The target is 14-3-3 protein epsilon: MIGRIWCTRRSWPSRLSDTTKVAGMDVELTVEERNLLSVAYKNVIGARRASWRIISSIEQKEENKGGEDKLKMIREYRQMVETELKLICCDILDVLDKHLIPAANTGESKVFYYKMKGDYHRYLAEFATGNDRKEAAENSLVAYKAASDIAMTELPPTHPIRLGLALNFSVFYYEILNSPDRACRLAKAAFDDAIAELDTLSEESYKDSTLIMQLLRDNLTLWTSDMQGDGEEQNKEALQDVEDENQ

The starting binder is a nanobody: QVQLVESGGGLVQAGGSLRLSCTASGRTSSILAMAWFRQAPGKERDRVSAILLPLDATWYHDSVKGRFTISRDNAKNTVYLQMNSLKPEDTAVYYCAARVGDRGGKVGRYDYWGQGTQVTVSS

Predicted starting complex, target first:
């Protein structure tokens, strides 16, 4: 336990200190600035997450063949990618905890940053195992719940940040917690709430909101099909009923 | 710019059915959502059903859920409200309304309205 420190309250390695200057100390970022920050970290981590998925697939394939020399090299590369993923996630999570969240003054910015915190703990959980995975999953859950509580009171259900939170939180339930029931309930509730209040769609953001609503519905359709597909013919018939436009 | 024309209202016995139609003309490609509202005498205008056109996603007020169905025919630029199992409390003037997506700065309103069509459900 003592040697397992991952994005804890303890001090970060000093090489991560440069990222804290970007956040500014006591001044809330503008919408443009926080979007640029979010895009920057998404781009940096996106390539590594894709590489991790590819190398993990190759590793599984080689385990079936029994090539021990290839497996050693594959595992060493995967561990290198995992180290980079940890550094990137811990860098932004430290900035979020020490600077961005404490400086947030609006419901919108608070939801944005708590959602980010949930996202980056979720990315840690994607490759973690054992107790490290449990810790990352719990931290992600806590952050997403905090974002949801604020979003439900301070943002309309059509707000793209609230919808994006629901999308990512539902993915967390499905992929990290293996809870397709909770994932579907959350995605469906967010979609239904947005439809009930679609006259709150803003001209500035309605394209973003409708895109995210489409993603929620696509995931819900896919996940409902997966839950019913385990029963083969009977679940296939139930899936057709769920997709019936009369309902 | 967008004109909405309702039809299909009338008098019907309780338990009966009616289908309302709303045909849009003009800049119909700008329409983001269409809705049906109703207003009984002395009451405020209430939204009954809506459809978000990019997704074909539908919404229903609880008082009509399971009884009313909103649908559209893109070839005719027409939205329908199929009203089944009608009750005397469904008696109202029914309005078609449209929300455009490319209008500057406006939030929380429907930009275009039809003239209304009377629905009367007798006991």
């Amino acid at each position: 336990m003592i040697g397992r420190i991952w994005c804890t309250r303890r001090s970060w390695p000093s090489r991560l200190s440069d990222t804290t200057k970007v956040a500014g100390m006591d001044v809330e970022l503008t919408v443009e600035e926080r979007n640029l920050l979010s895009v920057a970290y998404k781009n940096v981590i996106g390539a590594r997450r894709a590489s991790w998925r590819i190398i993990s697939s190759i590793e599984q394939k080689e385990e079936n063949k029994g090539g021990e020399d290839k497996l050693k090299m594959i595992r060493e590369y995967r561990q290198m990618v995992e180290t980079e993923l940890k550094l990137i996630c811990c860098d932004i999570l430290d900035v979020l905890d020490k600077h961005l969240i404490p400086a947030a003054n609006t419901g919108e910015s608070k939801v944005f940053y708590y959602k980010m915190k949930g996202d980056y703990h979720r990315y840690l959980a994607e490759f973690a195992t054992g107790n490290d995975r449990k810790e990352a999953a719990e931290n992600s859950l806590v952050a997403y719940k905090a974002a949801s509580d604020i979003a439900m009171t301070e943002l309309p259900p059509t707000h793209p940040i609230r919808l994006g939170l629901a999308l990512n939180f539902s993915v967390f339930y499905y992929e990290i917690l293996n809870s397709p029931d909770r994932a579907c309930r959350l995605a469906k509730a967010a979609f239904d709430d947005a439809i009930a209040e679609l006259d709150t769609l803003s001209e500035e953001s309605y394209k973003d909101s409708t895109l995210i609503m489409q993603l929620l519905r696509d995931n819900l359709t896919l996940w409902t099909s997966d839950m019913q597909g385990d029963g083969e013919e009977q679940n296939k018939e139930a899936l057709q009923d769920v997709e019936d436009e009369n309902q | 710019q967008v004109q909405l024309v309702e039809s299909g209202g009338g008098l019907v016995q309780a338990g009966g059915s009616l289908r309302l139609s709303c045909t849009a003309s003009g800049r119909t490609s700008s329409i983001l959502a269409m809705a049906w509202f109703r207003q009984a005498p002395g009451k405020e205008r209430d939204r009954v059903s809506a459809i978000l056109l990019p997704l074909d996603a539908t919404w229903y007020h609880d008082s009509v859920k399971g009884r009313f169905t909103i649908s559209r025919d893109n070839a005719k630029n027409t939205v329908y409200l199929q009203m089944n199992s009608l009750k005397p409390e469904d008696t109202a003037v029914y309005y078609c309304a449209a929300r455009v997506g490319d209008r500057g700065g406006k939030v929380g309103r429907y930009d275009y309205w039809g003239q209304g069509t009377q629905v009367t459900v007798s006991s």

The site is a mostly helical stretch of the target from F191 to R217, mixing hydrophobic side chains such as I195, Y206 and M213 with the acidic D199 and E203. Numbering runs sequentially along each chain, with no antibody scheme. Nothing here has been made or tested; structures and outcomes alike are computed. Every edit is to the binder, and each mutant is compared with the template, the best design so far.

## L32R/L55I

In CDR1, L32 rests on the target's Y206. In CDR2, L55 lies against M213 and Q214, its backbone hydrogen-bonded to R217. So if I introduce L32R/L55I, does predicted binding go down?

No, it goes up, and this becomes the template. R32 keeps Y206 and forms a salt bridge with E203, while I55 adds T210. Binder residues L53 and P54 also engage Y206, though R99 loses a hydrogen bond to D199. The charge pairing plausibly helps, but neither edit is tested alone.

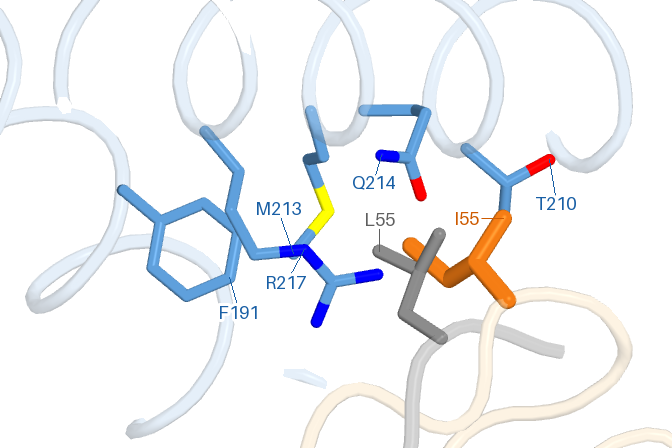
L55I near target F191, T210, M213, Q214 and R217, with the old side chain gray, the new one orange and target residues blue. Each close-up shows one of several predicted models, with close polar atoms joined by dashes; the text counts only contacts that most of the models share.

## P54F

P54, in CDR2, sits against the target's Y206. Is predicted binding better after P54F, or not?

It is far worse, and the model cannot place the binder reliably. Proline's rigid ring may hold a loop shape that phenylalanine cannot.

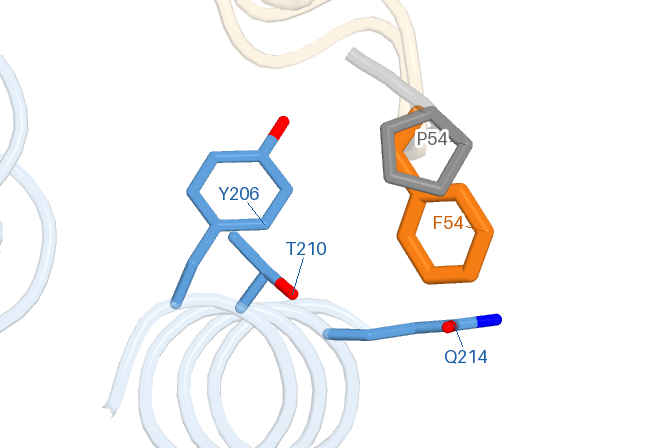
P54F near target Y206, T210 and Q214.

## G108W

G108, in CDR3, shares a backbone hydrogen bond with the target's D199. Could G108W give the binder a tighter hold?

No, the predicted hold stays similar, and the template stands. W108 spreads over L198, D199 and L201, perhaps offsetting the loss of that bond and of P54's contact with Y206.

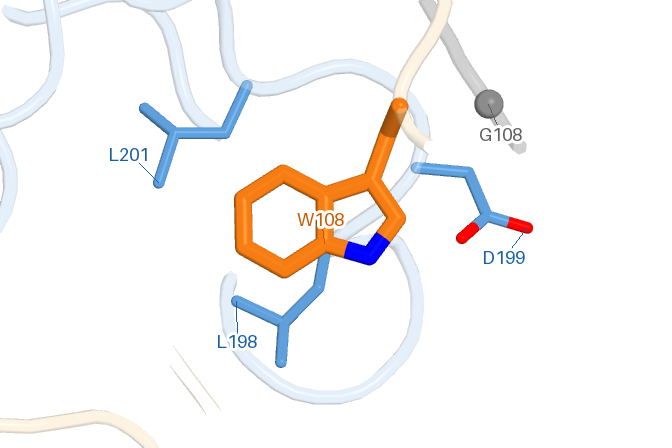
G108W near target L198, D199 and L201.

## L53P

The backbone of L53, in CDR2, hydrogen-bonds to the target's Y206. Should we expect L53P to keep, gain or lose binding?

It is likely to lose a great deal, and no dependable pose emerges. Proline restricts the backbone and lacks an amide hydrogen, so it may disturb the loop facing Y206.

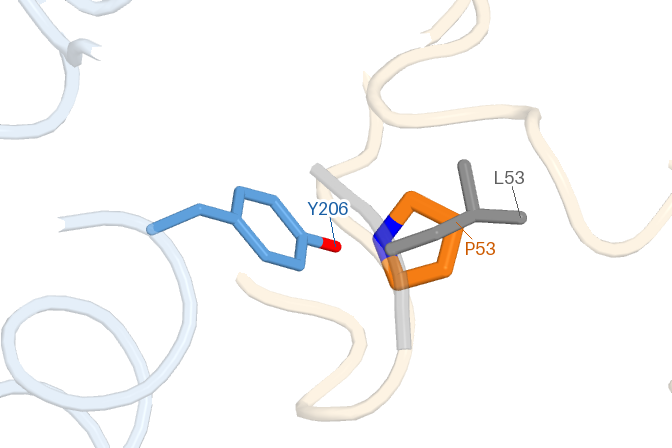
L53P near target Y206.

## A50I/L53V

A50, in CDR2, grazes the target's L198, and L53 has its backbone bond to Y206. Would A50I/L53V be a gain or a loss?

A large predicted loss, with the binder's placement uncertain. Both new side chains branch close to the backbone and might strain CDR2, but this mutant cannot separate them.

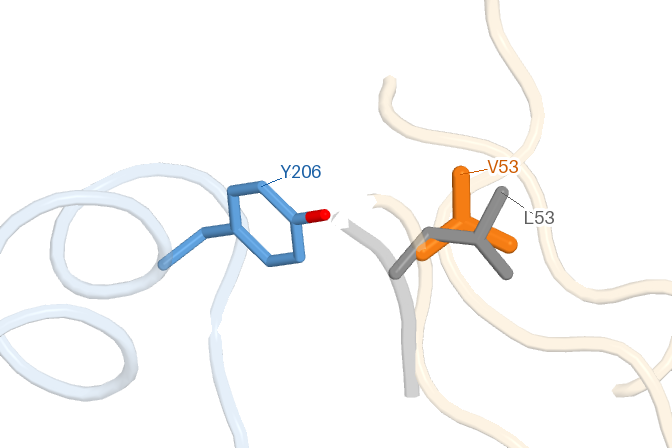
L53V near target Y206, with the mutant laid onto the template's pose.

## A57Q/Y110K

A57 in CDR2 touches the target's F191, while Y110 in CDR3 brushes L198. If I introduce A57Q/Y110K, does predicted binding go down?

Yes, it drops sharply, leaving no trustworthy pose. Longer, polar side chains may suit these hydrophobic neighbors poorly, though either edit could be responsible.

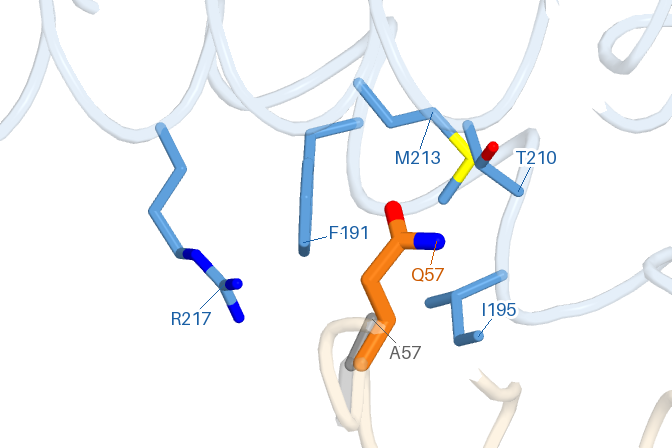
A57Q near target F191, I195 and M213, with the mutant laid onto the template's pose.

## R32T/L53K

R32 pairs with the target's E203 and leans on Y206, which L53's backbone also holds. Is binding better after R32T/L53K, or not?

Far worse, the model predicts, and the pose is unresolved. Threonine cannot form the salt bridge, and lysine puts a charge in leucine's place; either could matter.

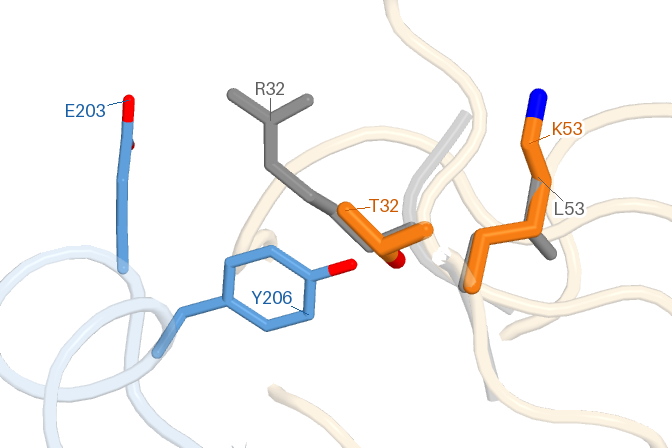
R32T/L53K near target E203 and Y206.

## R99Y/D102E

In CDR3, R99 hydrogen-bonds to the target backbone at L198 and L201, and D102 just reaches E203. Could R99Y/D102E tighten the hold?

No, the predicted hold is looser. Y99 bonds to the backbone at D199 and L201, but E102 makes no lasting contact. R32's salt bridge and P54's contact with Y206 both disappear, which may explain the decline.

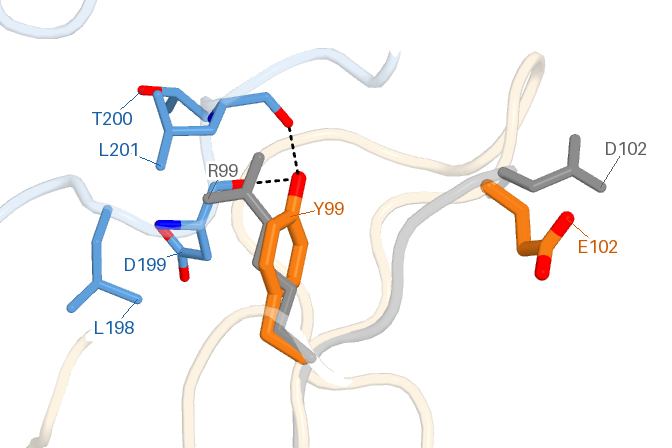
R99Y/D102E near target L198, D199, T200 and L201, with the template laid onto the new pose.

## A50G

A50 makes only glancing contact with the target's L198. Is A50G expected to keep, gain or lose binding?

It is likely to lose binding. V107 picks up the target's S202, but position 50 loses touch, L52 leaves I195 and P54 leaves Y206. Alanine's methyl group may help brace CDR2.

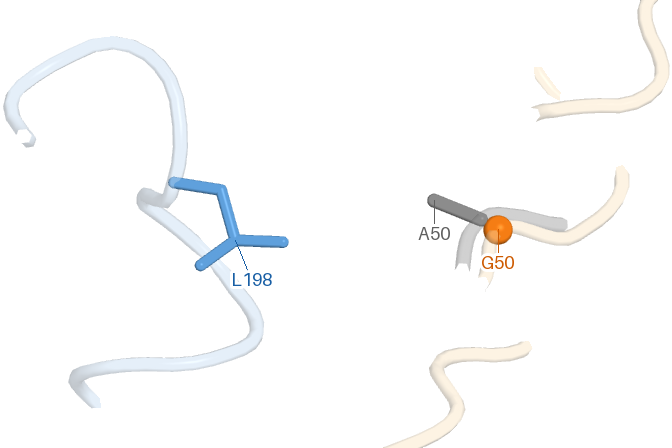
A50G near target L198.

## G108T

G108 still has its backbone bond to the target's D199. Would G108T be a gain or a loss?

A predicted loss. T108 only skims D199, while P54 slips off Y206 and I55 off T210. Threonine gives up the bond as tryptophan does, but apparently offers too little surface in return.

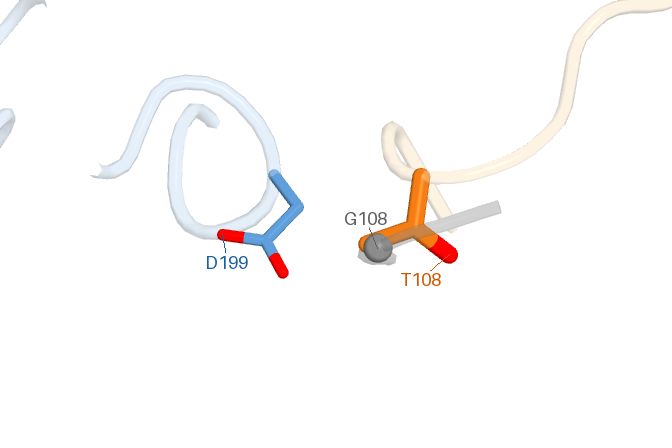
G108T near target D199.

## M34T

M34, in CDR1, makes no stable contact with the target. So if I introduce M34T, does predicted binding go down?

No, it goes up, and the template now carries T34. This residue also stays clear of the target, but V107 gains S202 and Y110 hydrogen-bonds to D199. The effect seems indirect, perhaps through how CDR3 is supported.

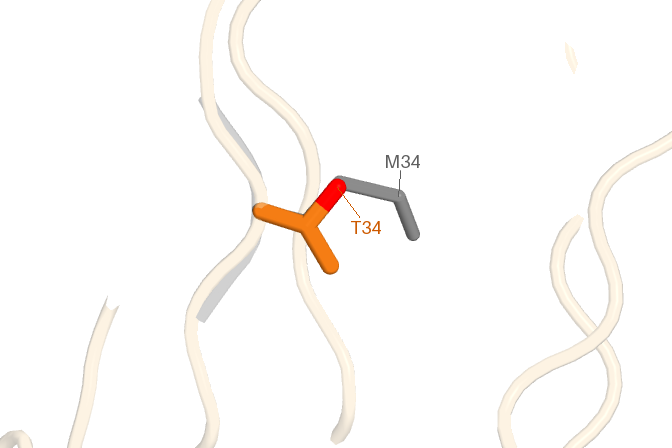
M34T, with no target residue close enough to draw.

## A57L/G101P

A57 nestles against the target's F191 and I195, and G101 in CDR3 grazes E203. Is predicted binding better after A57L/G101P, or not?

It is much worse. The pose shifts: L57 trades I195 for M213 and Q214, and P101 meets E203. Despite new contacts elsewhere, framework residue R47 loses a salt bridge to D199, and L52 leaves L201 and T210. Extra bulk or a stiffer CDR3 may displace the binder.

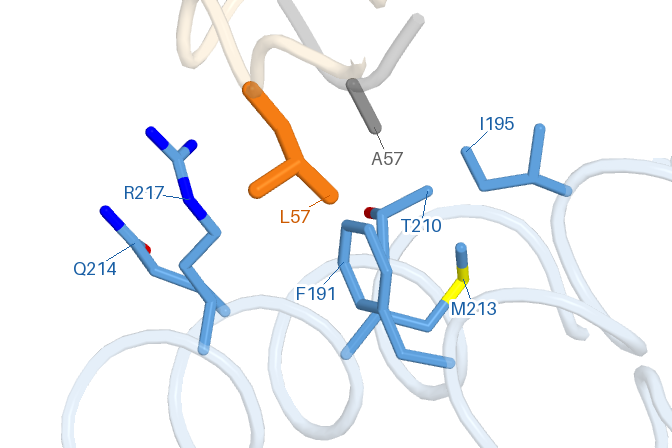
A57L near target F191, I195, M213 and Q214.

## L53V

L53 meets the target's Y206 through its backbone. Could L53V alone give a tighter hold?

No, the predicted hold is far looser. V53 loses the bond and only brushes T210. Leucine's side chain probably positions the backbone, which would fit the poor results with proline and lysine too.

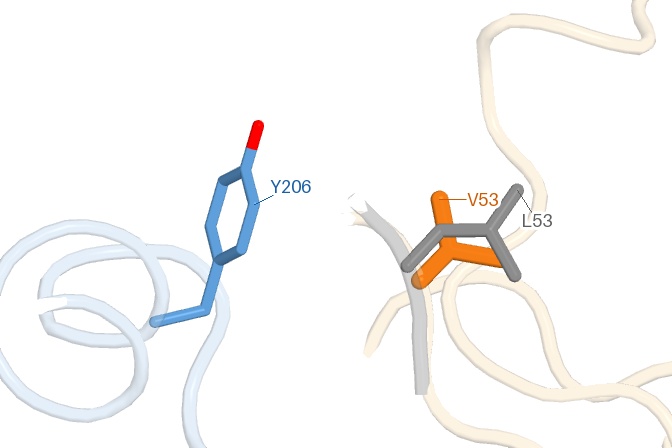
L53V near target Y206.

## R32K/Y110F

R32 holds the target's E203 and Y206, while Y110 lies against D199 and hydrogen-bonds to it. Will R32K/Y110F keep, gain or lose binding?

It is predicted to lose heavily. K32 stays on Y206, adding a backbone bond, but misses E203. F110, lacking the hydroxyl, leaves D199 and hardly reaches L198. Both edits look conservative, yet each removes a polar link that may matter.

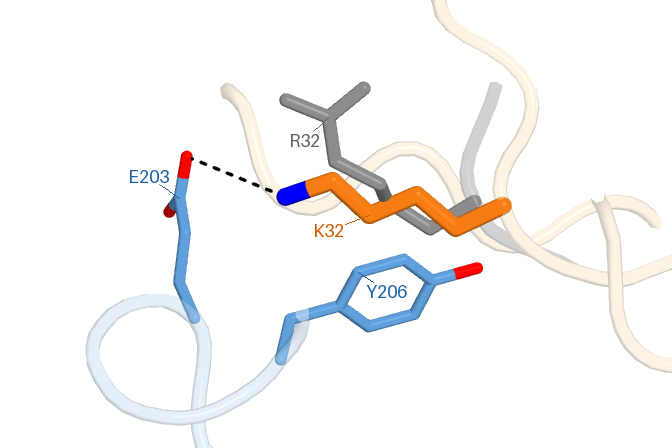
R32K near target E203 and Y206.

## G108F/Y110S

G108 and Y110 both hydrogen-bond to the target's D199. Would G108F/Y110S be a gain or a loss?

A large predicted loss. F108 and L52 settle on L198, but S110 loses the target, R99 its bond to L201, and V107 its contacts with T200 and S202. Releasing D199 at both positions probably unseats CDR3.

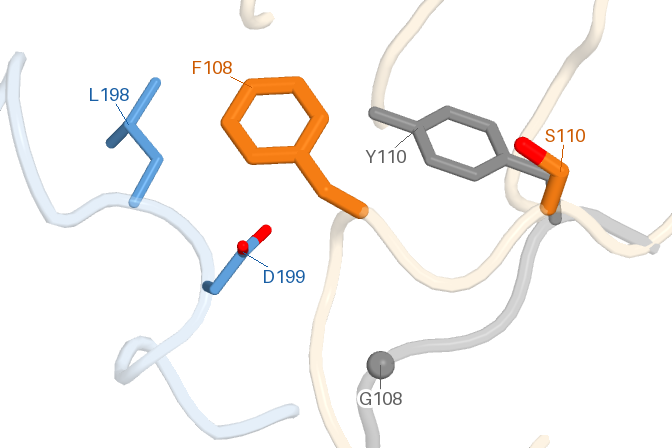
G108F/Y110S near target L198 and D199, with the template laid onto the new pose.

## I55L/R99M

I55 touches the target's T210 and M213, with a backbone bond to R217. R99 bonds to the backbone at L198 and L201. If I introduce I55L/R99M, does predicted binding go down?

No, it rises, giving a new template. The restored L55 keeps those contacts and also lies against F191, Q214 and R217, while M99 rests on L198 and D199. L52 shifts from L201 to L198, and R47 loses its salt bridge. Broader nonpolar packing may outweigh the lost polar links, though the edits' shares are unknown.

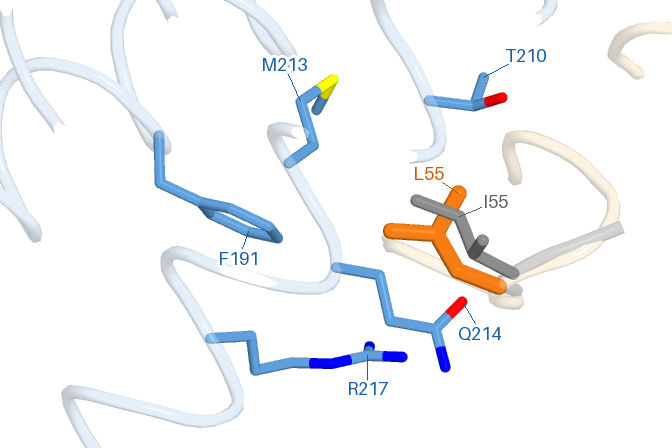
I55L near target F191, T210, M213, Q214 and R217.

## G105S/V107E

In CDR3, G105 skims the target's E203, and V107 lies along L201, S202 and E203. Is binding better after G105S/V107E, or not?

It is predicted to be about the same, so the template stays. S105 still skims E203, and E107 only grazes D199, T200 and L201. R47 and Y110 regain D199, perhaps balancing the loss of L52's contact with L198 and of G108's backbone bond, which in this template goes to L201.

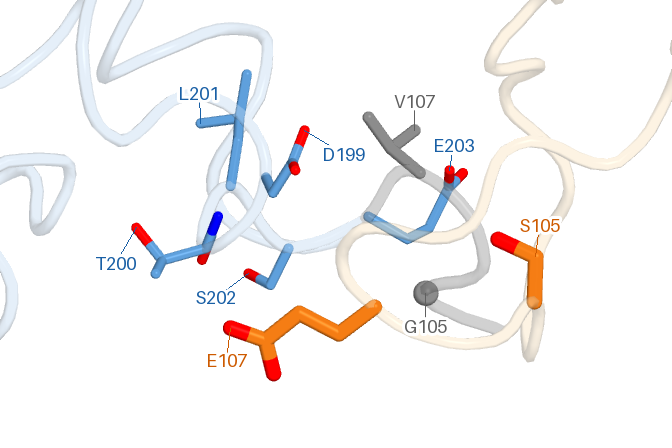
G105S/V107E near target D199, T200, L201, S202 and E203, with the template laid onto the new pose.

## What the target asks of a binder

The best design carries L32R/M34T/R99M, with leucine back at position 55: QVQLVESGGGLVQAGGSLRLSCTASGRTSSIRATAWFRQAPGKERDRVSAILLPLDATWYHDSVKGRFTISRDNAKNTVYLQMNSLKPEDTAVYYCAAMVGDRGGKVGRYDYWGQGTQVTVSS

Its interface is modelled with confidence, and it is predicted to bind far better than the start.

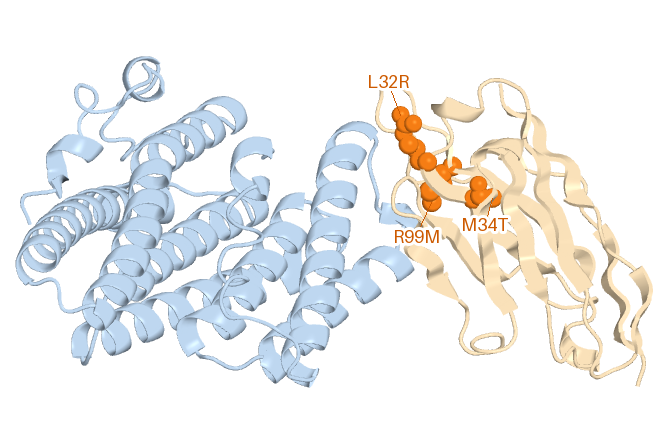
The final complex, with the target pale blue, the binder pale orange and side chains that differ from the start as orange spheres.

The predictions favor a hydrophobic CDR2, with the binder's L52, L55, A57 and W59 covering the target's F191, I195, T210 and M213. L53 and P54 appear to shape that loop, and alanine does better than glycine at 50. Arginine at 32 suits both the charge of E203 and the ring of Y206, and threonine at 34 helps from outside the interface. Along the target's L198 to E203, the favored CDR3 offers nonpolar M99 and V107 and a backbone bond from G108, where tryptophan is also tolerated.

The predictions argue against replacing L53, or putting phenylalanine at 54 or threonine at 108. Enlarging A57 and replacing R32 or Y110 also fare badly, though those edits appear only in pairs, so their individual costs are uncertain.